The target is an RRXRR domain-containing protein from Clostridia, and the sequence used here may be only one domain of it. The binder is a nanobody. Both chains are numbered sequentially from the first residue shown, so binder numbers do not follow an antibody scheme.

Target sequence: MKTLKLRFLAAEIELHWWFIRRQRRKGNALLKAGIPRSSPKINKLNRRYSSRCAKVINAQKKYEHVLPLTRG

Starting binder sequence: QVQLQESGGGLEQAGDSLRLSCAASGLTFSDYAFGWFRQAPGKEREFVAYIDYNGIFTYYTNSVKGRFTISRDNAKNTVYLQMNSLKPEDTAVYYCARGRERRLILLPGEADYWGQGTQVTVSS

Predicted complex (target, then binder):
């Protein structure tokens, strides 16, 4: 059913956004603590952030594919 | 008013490097994410690279991973795209874009402001 599928996709997108915001907070805390931008710890956070961005894009594309084109 | 000005485009040979710059005028540059998009002749504008407001979080389209690097300098209100190992497929007009405050810009509709574009041409 399209309505259930859309609700699952919307929940997935919100979950990925929650993780993205969490990665932002962690990164900002490290910068405030003086950790260099080139550090392995920041590089690891960046890889996790990038993986979440890919998941947001994929979920958003699926959501738009399910959405009726004539919907206003 | 927010203005974005791209520069650094040109004609390059395959395998060469090129660095694009995007100078932004605005009071709160550090609150916004930026992205680079490109448009090849006969194609729609596509996402290339994204950098978050904090300067450490980035995302790249698969075709440029490992070759292109996005960066920003908040003191100069400037975003950069370092393009290494250029291919003819990279030929396009490159656009700088600014997102809404603390939002992602991974799709064209998420951008608030666009630059005028800078042409990059890569010959084989």
């Amino acid at each position: 059913m399209k309505t259930l599928k859309l609700r699952f996709l919307a929940a997935e997108i919100e979950l990925h956004w929650w993780f993205i915001r969490r990665q932002r907070r962690k990164g900002n805390a490290l910068l405030k603590a003086g950790i260099p931008r080139s550090s392995p710890k920041i590089n690891k956070l960046n890889r996790r952030y990038s993986s979440r961005c890919a998941k947001v894009i994929n979920a958003q594309k699926k959501y738009e594919h399910v959405l009726p084109l004539t919907r206003g | 008013q927010v203005q974005l000005q791209e520069s650094g485009g040109g004609l390059e040979q395959a395998g060469d490097s090129l660095r694009l710059s995007c100078a932004a005028s605005g009071l709160t540059f550090s609150d916004y994410a930026f992205g680079w998009f490109r448009q090849a002749p006969g194609k729609e504008r596509e996402f290339v690279a994204y950098i978050d407001y904090n300067g450490i979080f980035t995302y790249y389209t698969n075709s440029v991973k490992g070759r292109f690097t996005i960066s920003r300098d908040n003191a100069k209100n400037t975003v950069y795209l370092q393009m290494n190992s250029l291919k003819p497929e990279d030929t396009a007009v490159y656009y700088c874009a600014r997102g809404r405050e603390r939002r992602l810009i991974l799709l064209p509709g998420e951008a608030d402001y666009w630059g005028q574009g800078t042409q990059v041409t890569v010959s084989s």

The site is mostly helical. Greasy side chains, including W17, I20, L31, I42, L45 and I57, are interspersed with polar ones such as N28, N46 and Y49, and with the positive charges of R24 and R37. The starting binder meets this surface with two loops. In CDR2, D52 forms a salt bridge with the target's R24, Y53 packs on R24 and hydrogen-bonds to N28, and I56, F57 and Y59 cover much of the hydrophobic ground. In CDR3, L104 packs on W17 and I20, and L106 on C53 and I57.

Structures and binding outcomes alike are computed: a model generated each interface and the effect on binding was predicted from it, so nothing here has been measured. Whether any of these designs binds in reality is unknown.

## Candidate 1: R103->G

This substitution sits in CDR3. In the starting design, the first incumbent, binder R103 makes only slight contact with the target's W17 and R24. Glycine removes the whole side chain and its positive charge.

The R103->G variant of the binder is predicted to keep its affinity, and the incumbent stays. G103 now makes a backbone hydrogen bond to R24, while elsewhere I56 loses its packing on R37 and T58 its side-chain hydrogen bond to N46. These gains and losses may roughly cancel.

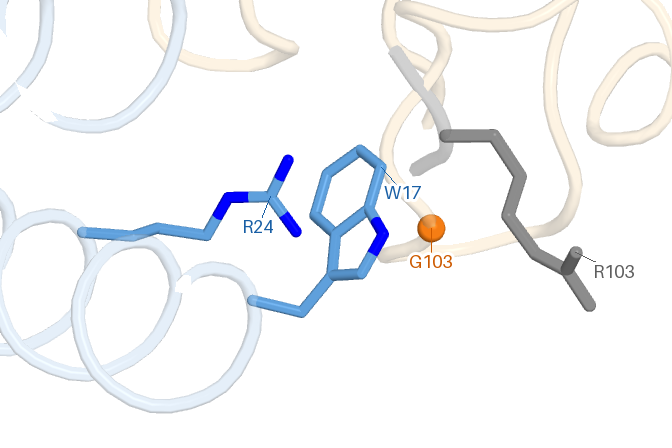
Close-up of R103->G near target residues W17 and R24, with the old side chain in gray, the new one in orange and the target's residues in blue. These views use one predicted model apiece and draw its polar contacts as dashes; the description keeps to bonds found in a majority of the models.

## Candidate 2: Y53->S

In CDR2, the incumbent's Y53 packs on the target's R24 and hydrogen-bonds to N28. Serine keeps a hydroxyl but gives up the aromatic ring.

Relative to the incumbent, predicted binding deteriorates with Y53->S, which is not carried forward. The model does not place S53 with any confidence, so no contact can be credited to it. The likely reason is size: serine is too small to replace the ring's packing on R24.

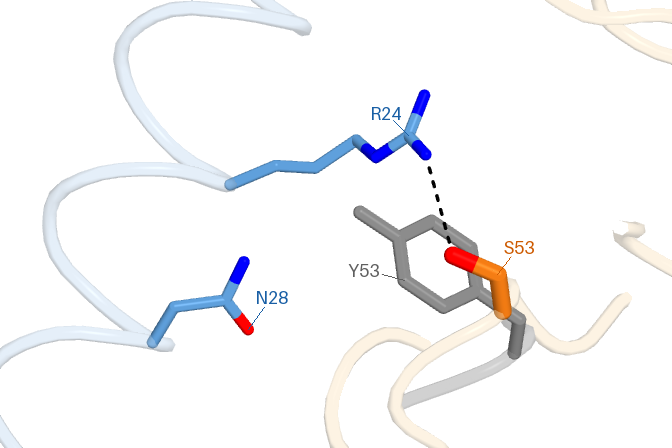
Close-up of Y53->S near target residues R24 and N28.

## Candidate 3: E110->M

E110 lies late in CDR3 and has no steady contact with the target. Methionine replaces its negative charge with a flexible, hydrophobic side chain.

The predicted affinity flag for E110->M reads up, and the substitution joins the incumbent. M110 packs on the target's Q60, although I56 loses its packing on R37. The new contact plausibly helps, since methionine offers nonpolar surface where glutamate was making no use of the target.

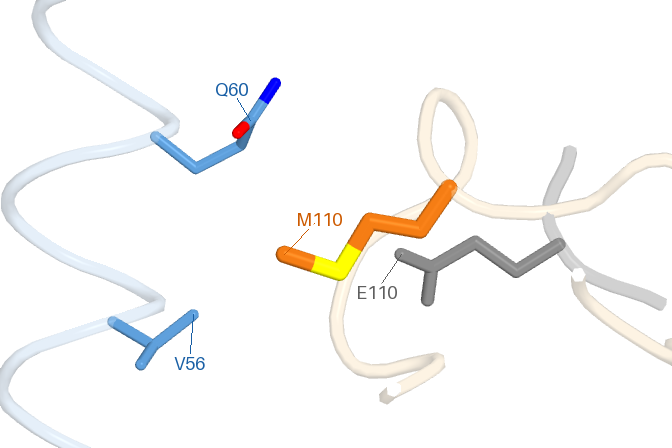
Close-up of E110->M near target residues V56 and Q60.

## Candidate 4: R102->L with L104->Y

Two CDR3 substitutions arrive together. The incumbent's R102 makes a backbone hydrogen bond to the target's R24, and L104 packs on W17, I20 and V56. One change removes a positive charge; the other exchanges an aliphatic side chain for a larger aromatic one.

The double variant's modelled grip on the target is looser than before, so the incumbent stands. L102 has no steady contact, and Y104 keeps W17 and I20 but not V56. Y50 gains a hydrogen bond to R24 and I56 regains R37, without rescuing the prediction. The pair cannot show which substitution is responsible.

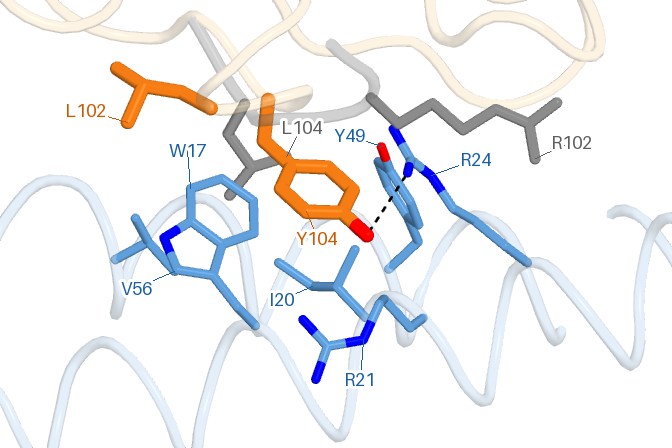
Close-up of R102->L and L104->Y near target residues W17, I20, R21, R24, Y49 and V56.

## Candidate 5: R103->G

The glycine substitution returns, now in the incumbent carrying M110. Here R103 packs on the target's W17.

In this model, R103->G appears to leave the binder better at binding the target, and it is carried forward alongside M110. G103 makes a backbone hydrogen bond to R24, and I56 packs on R37 again, while F57 loses its packing on R24. Removing a positive charge close to the positively charged R24 may help. The same substitution made little difference in the starting design, so its value seems to depend on context.

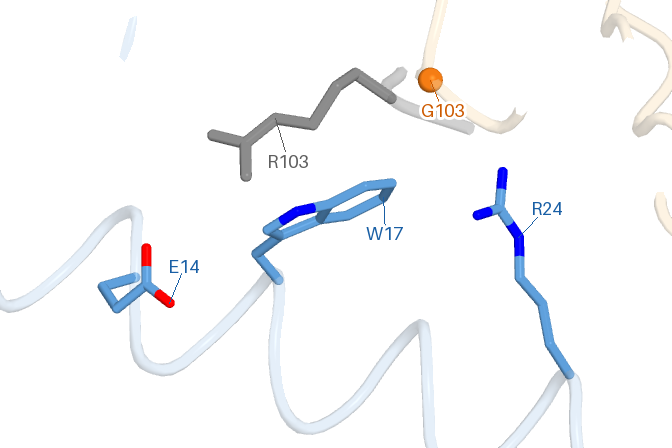
Close-up of R103->G near target residues E14, W17 and R24.

## Candidate 6: R102->Q

R102 in the incumbent makes a backbone hydrogen bond to the target's R24. Glutamine is still polar, but shorter and uncharged.

The R102->Q variant of the binder is predicted to lose affinity and is set aside. Q102 keeps the backbone hydrogen bond, and F57 even regains its packing on R24. The listed contacts therefore do not explain the drop; the lost positive charge may matter in a way they do not show.

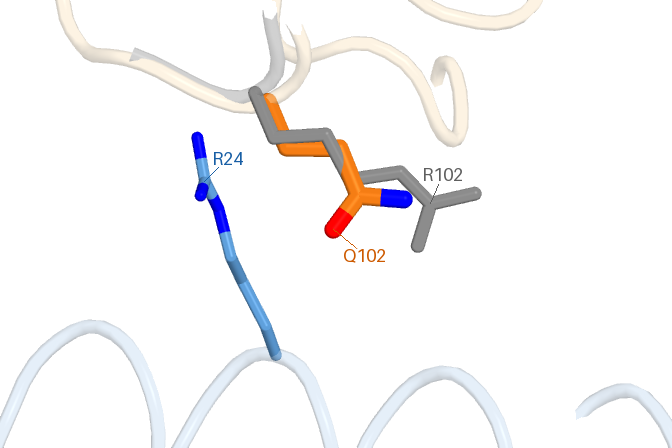
Close-up of R102->Q near target residue R24.

## Candidate 7: D52->N

In the incumbent, CDR2's D52 forms a salt bridge with the target's R24, and also hydrogen-bonds to and packs on Y49. Asparagine is almost the same size but carries no charge.

Relative to the incumbent, predicted binding deteriorates sharply with D52->N, and D52 stays. N52 has only faint contact with R24 and Y49. Y50 gains a hydrogen bond to R24 and F57 packs on it, yet neither appears to compensate. The natural inference is that the negative charge facing R24 matters here.

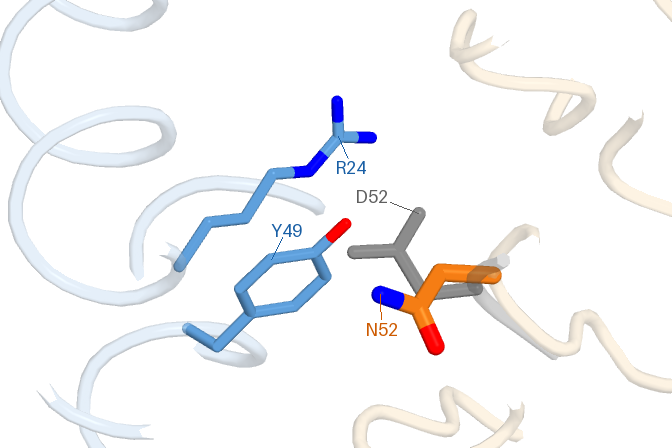
Close-up of D52->N near target residues R24 and Y49.

## Candidate 8: I105->P with G109->R

Both substitutions are in CDR3, and neither I105 nor G109 has a steady target contact in the incumbent. Proline stiffens the backbone; arginine adds a long, positively charged side chain.

The predicted affinity flag for I105->P with G109->R reads up, and both are carried forward. P105 still has no steady contact, whereas R109 packs on the target's E64 and L69. F57 and L104 also gain packing, on R24 and Y49 respectively, while D52 loses its packing on Y49. Arginine's positive charge suits the acidic E64, but the pair alone does not divide the credit.

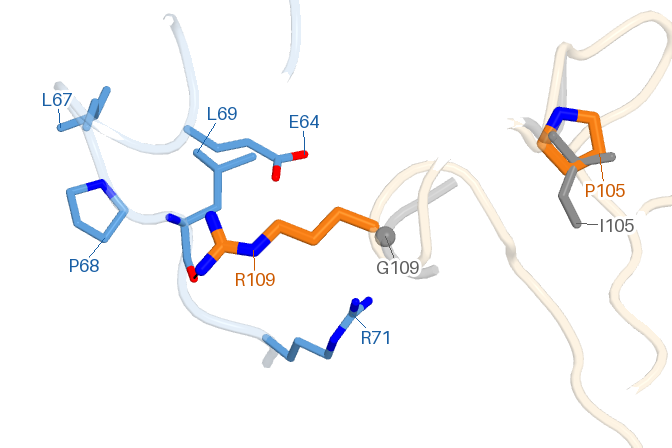
Close-up of I105->P and G109->R near target residues E64, L67, P68, L69 and R71.

## Candidate 9: N54->D

N54, in CDR2, makes a backbone hydrogen bond to the target's R37 in the incumbent. Aspartate is similar in size but adds a negative charge.

The N54->D variant's modelled grip on the target is far looser than before, and N54 is retained. D54 keeps the backbone hydrogen bond. Elsewhere, I56 loses R37, G103 its hydrogen bond to R24, and L104 its packing on V56, while M110 gains W17. An acid near R37 might look attractive, so the result is surprising, and the contacts at position 54 do not explain it.

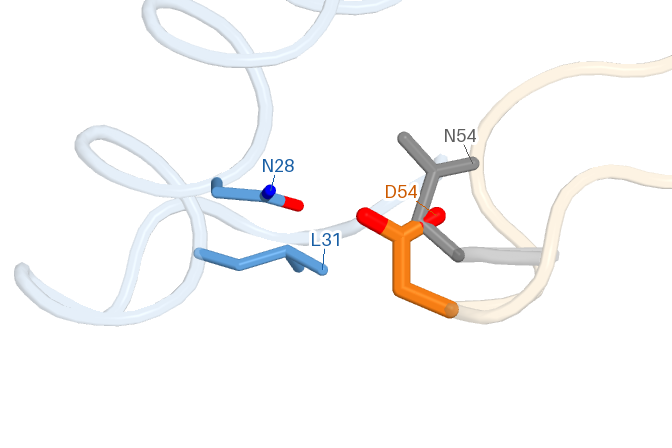
Close-up of N54->D near target residues N28 and L31.

## Candidate 10: A33->G with Y50->M

A33, in CDR1, has no steady target contact. Y50, in CDR2, hydrogen-bonds to and packs on the target's Y49. The pair trims one small residue and trades an aromatic, polar side chain for a flexible, hydrophobic one.

In this model, A33->G with Y50->M appears to leave the binder no better or worse at binding the target, so the incumbent stays. G33 remains without contact; M50 keeps the packing on Y49 but not the hydrogen bond. D52 regains packing on Y49, while L104 loses Y49 and V56, and L107 loses I57. Methionine can evidently still pack here, but the two individual effects remain unknown.

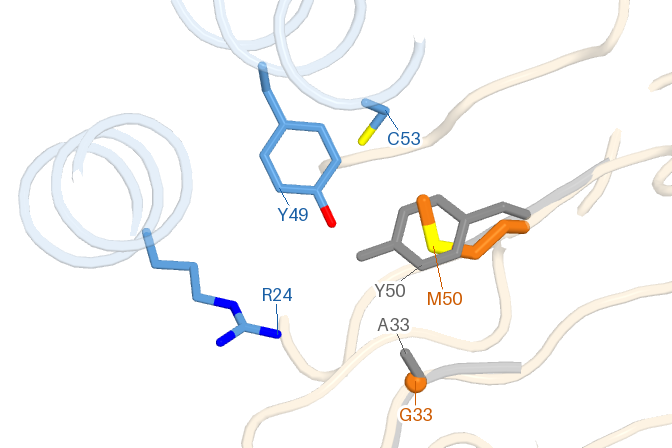
Close-up of A33->G and Y50->M near target residues R24, Y49 and C53.

## Candidate 11: R109->L

The incumbent's R109 packs on the target's E64 and L69. Leucine keeps hydrophobic bulk but drops the positive charge and much of the length.

The R109->L variant of the binder is predicted to lose a great deal of affinity, and R109 remains. L109 has only slight contact with E64, and L104 loses V56. Leucine's lack of charge beside an acidic residue is a likely contributor, and the result supports arginine at this position.

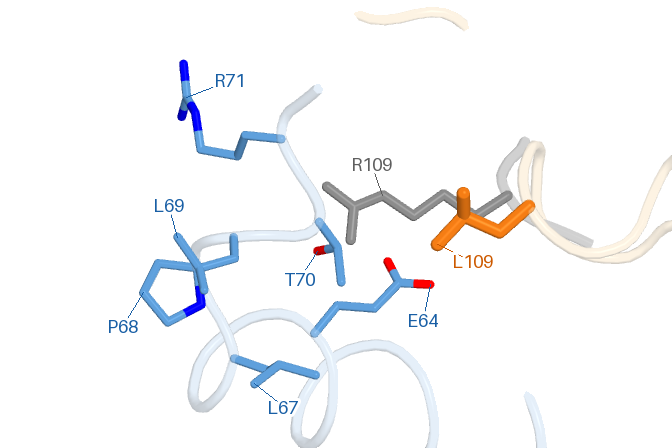
Close-up of R109->L near target residues E64, L67, P68, L69, T70 and R71.

## Candidate 12: I56->T

In CDR2, the incumbent's I56 packs on the target's G27, L31, R37 and I42, and makes a backbone hydrogen bond to N46. Threonine is smaller and more polar.

Relative to the incumbent, predicted binding deteriorates badly with I56->T, and I56 stays. T56 still packs on L31 and I42 and gains a hydrogen bond to R37, but loses G27 and the backbone bond to N46. R109 gains a salt bridge with E64, while G103, L104 and L107 lose contacts with R24, V56 and K61. The smaller, more polar side chain probably fills this greasy patch less well.

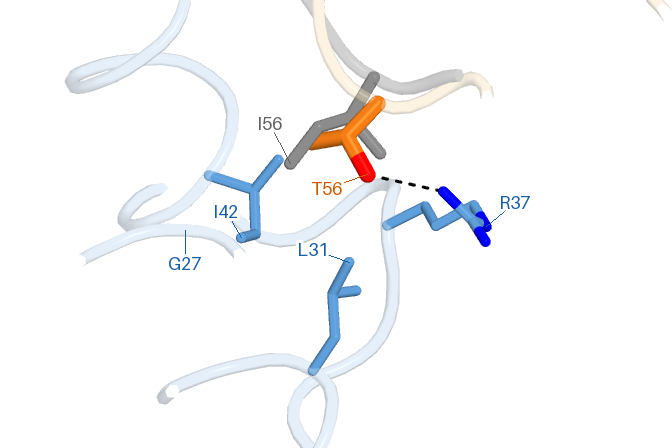
Close-up of I56->T near target residues G27, L31, R37 and I42.

## Candidate 13: Y59->L with L104->M

Y59, in CDR2, packs on the target's S50, C53, A54 and I57. L104, in CDR3, packs on W17, I20, Y49 and V56. Both replacements are hydrophobic, but leucine lacks tyrosine's ring.

The predicted affinity flag for Y59->L with L104->M reads down, by a wide margin, and neither is kept. L59 retains only S50, whereas M104 trades V56 for C53 and holds its other contacts. F57 also loses R24, and L107 loses I57. The shrunken footprint at 59 is suggestive, but the pairing prevents a firm assignment.

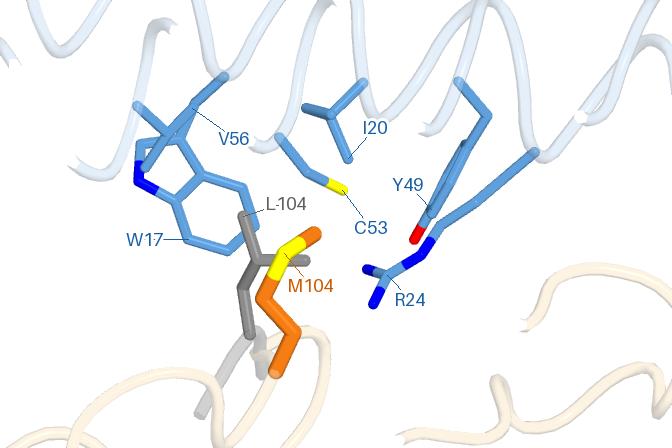
Close-up of L104->M near target residues W17, I20, R24, Y49, C53 and V56.

## Candidate 14: G55->H

G55, in CDR2, makes only slight contact with the target's R37. Histidine adds a sizeable aromatic ring.

The G55->H variant's modelled grip on the target is far looser than before, and G55 stays. H55 packs on R37, Y50 gains C53, and R109 gains a salt bridge with E64, while L104 loses V56 and L107 loses I57. The contacts do not clearly explain so large a drop; added bulk may be poorly tolerated here.

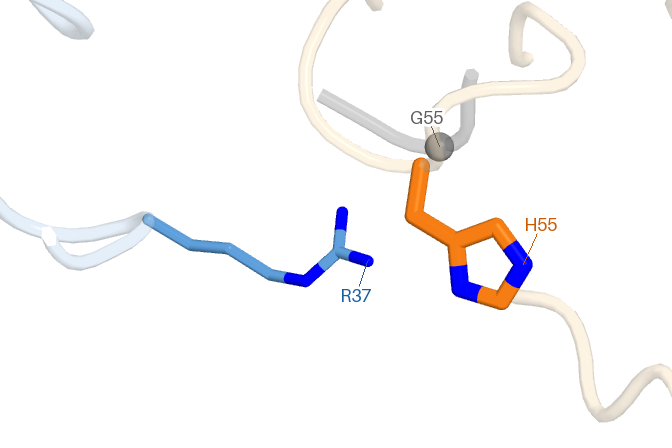
Close-up of G55->H near target residue R37.

## Candidate 15: R102->L

This tests leucine at 102 without a partner substitution. The incumbent's R102 makes a backbone hydrogen bond to the target's R24.

In this model, R102->L appears to leave the binder much worse at binding the target, so R102 stays. L102 keeps the backbone hydrogen bond, but L104 loses Y49 and V56, and L107 loses I57. As with glutamine, losing the positive charge is a possible cause, though no listed contact proves it.

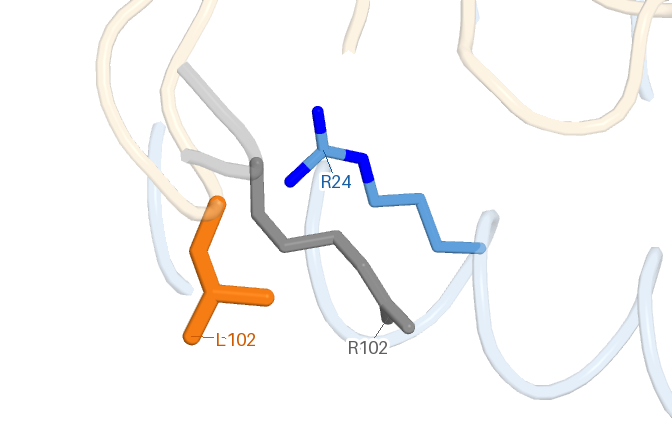
Close-up of R102->L near target residue R24.

## Candidate 16: N54->D with E101->R

Aspartate at 54 comes back, joined by a charge reversal at E101 in CDR3. N54 makes a backbone hydrogen bond to the target's R37; E101 has no steady target contact.

The N54->D with E101->R variant of the binder is predicted to lose a great deal of affinity, and the incumbent is unchanged. D54 keeps its backbone bond and R101 touches nothing steadily. I56 loses R37 and its backbone bond to N46, and G103 loses R24. N54->D alone fared similarly, so E101->R offers no evident rescue, and its own effect is unresolved.

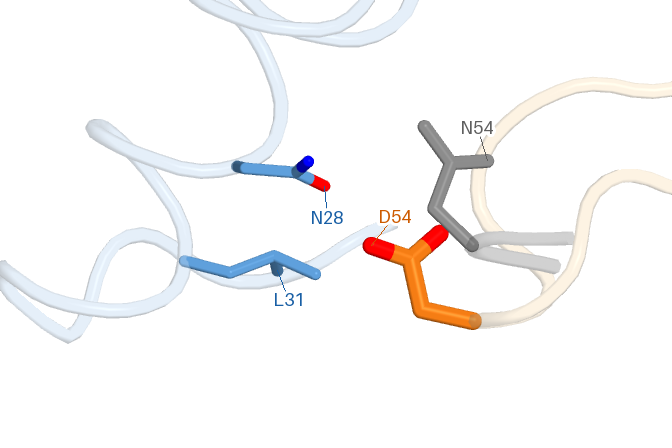
Close-up of N54->D near target residues N28 and L31.

## The resulting design

The overall best is the incumbent from candidate 8, carrying R103->G, I105->P, G109->R and E110->M. Its predicted binding is far better than the starting design's.

Final binder sequence: QVQLQESGGGLEQAGDSLRLSCAASGLTFSDYAFGWFRQAPGKEREFVAYIDYNGIFTYYTNSVKGRFTISRDNAKNTVYLQMNSLKPEDTAVYYCARGRERGLPLLPRMADYWGQGTQVTVSS

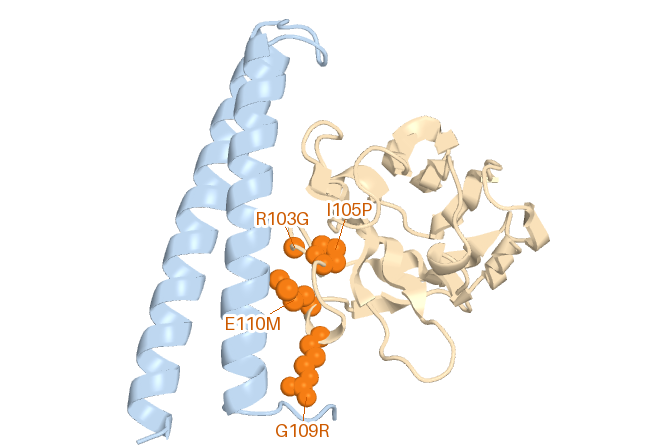
The whole final complex, with the target in pale blue, the binder in pale orange and the side chains that differ from the start shown as orange spheres.

## What this target wants from a binder

The predictions favor a CDR2 that combines one well-placed acid with hydrophobic and aromatic bulk. Position 52 wants aspartate facing the target's R24, and 53 wants tyrosine rather than a small polar residue. Position 56 wants isoleucine against G27, L31, R37 and I42. F57 covers a broad patch from Q23 to Y49 and was never varied, so it is sensible to leave it alone. Y59 probably deserves the same care, though its only test came with a change at 104.

In CDR3, the predictions favor arginine at 109, near E64 and L69, and methionine at 110, against Q60. Glycine at 103 is neutral or helpful depending on context. Arginine at 102 is worth keeping, even though its visible contacts do not say why. Leucine at 104 suits the pocket around W17 and I20, but both alternatives were tried only in pairs. Proline at 105 is likewise unproven by itself.

The predictions advise against aspartate at 54, despite R37 nearby, and against histidine at 55. An apparently sensible new contact, or an old one preserved, does not guarantee better predicted binding.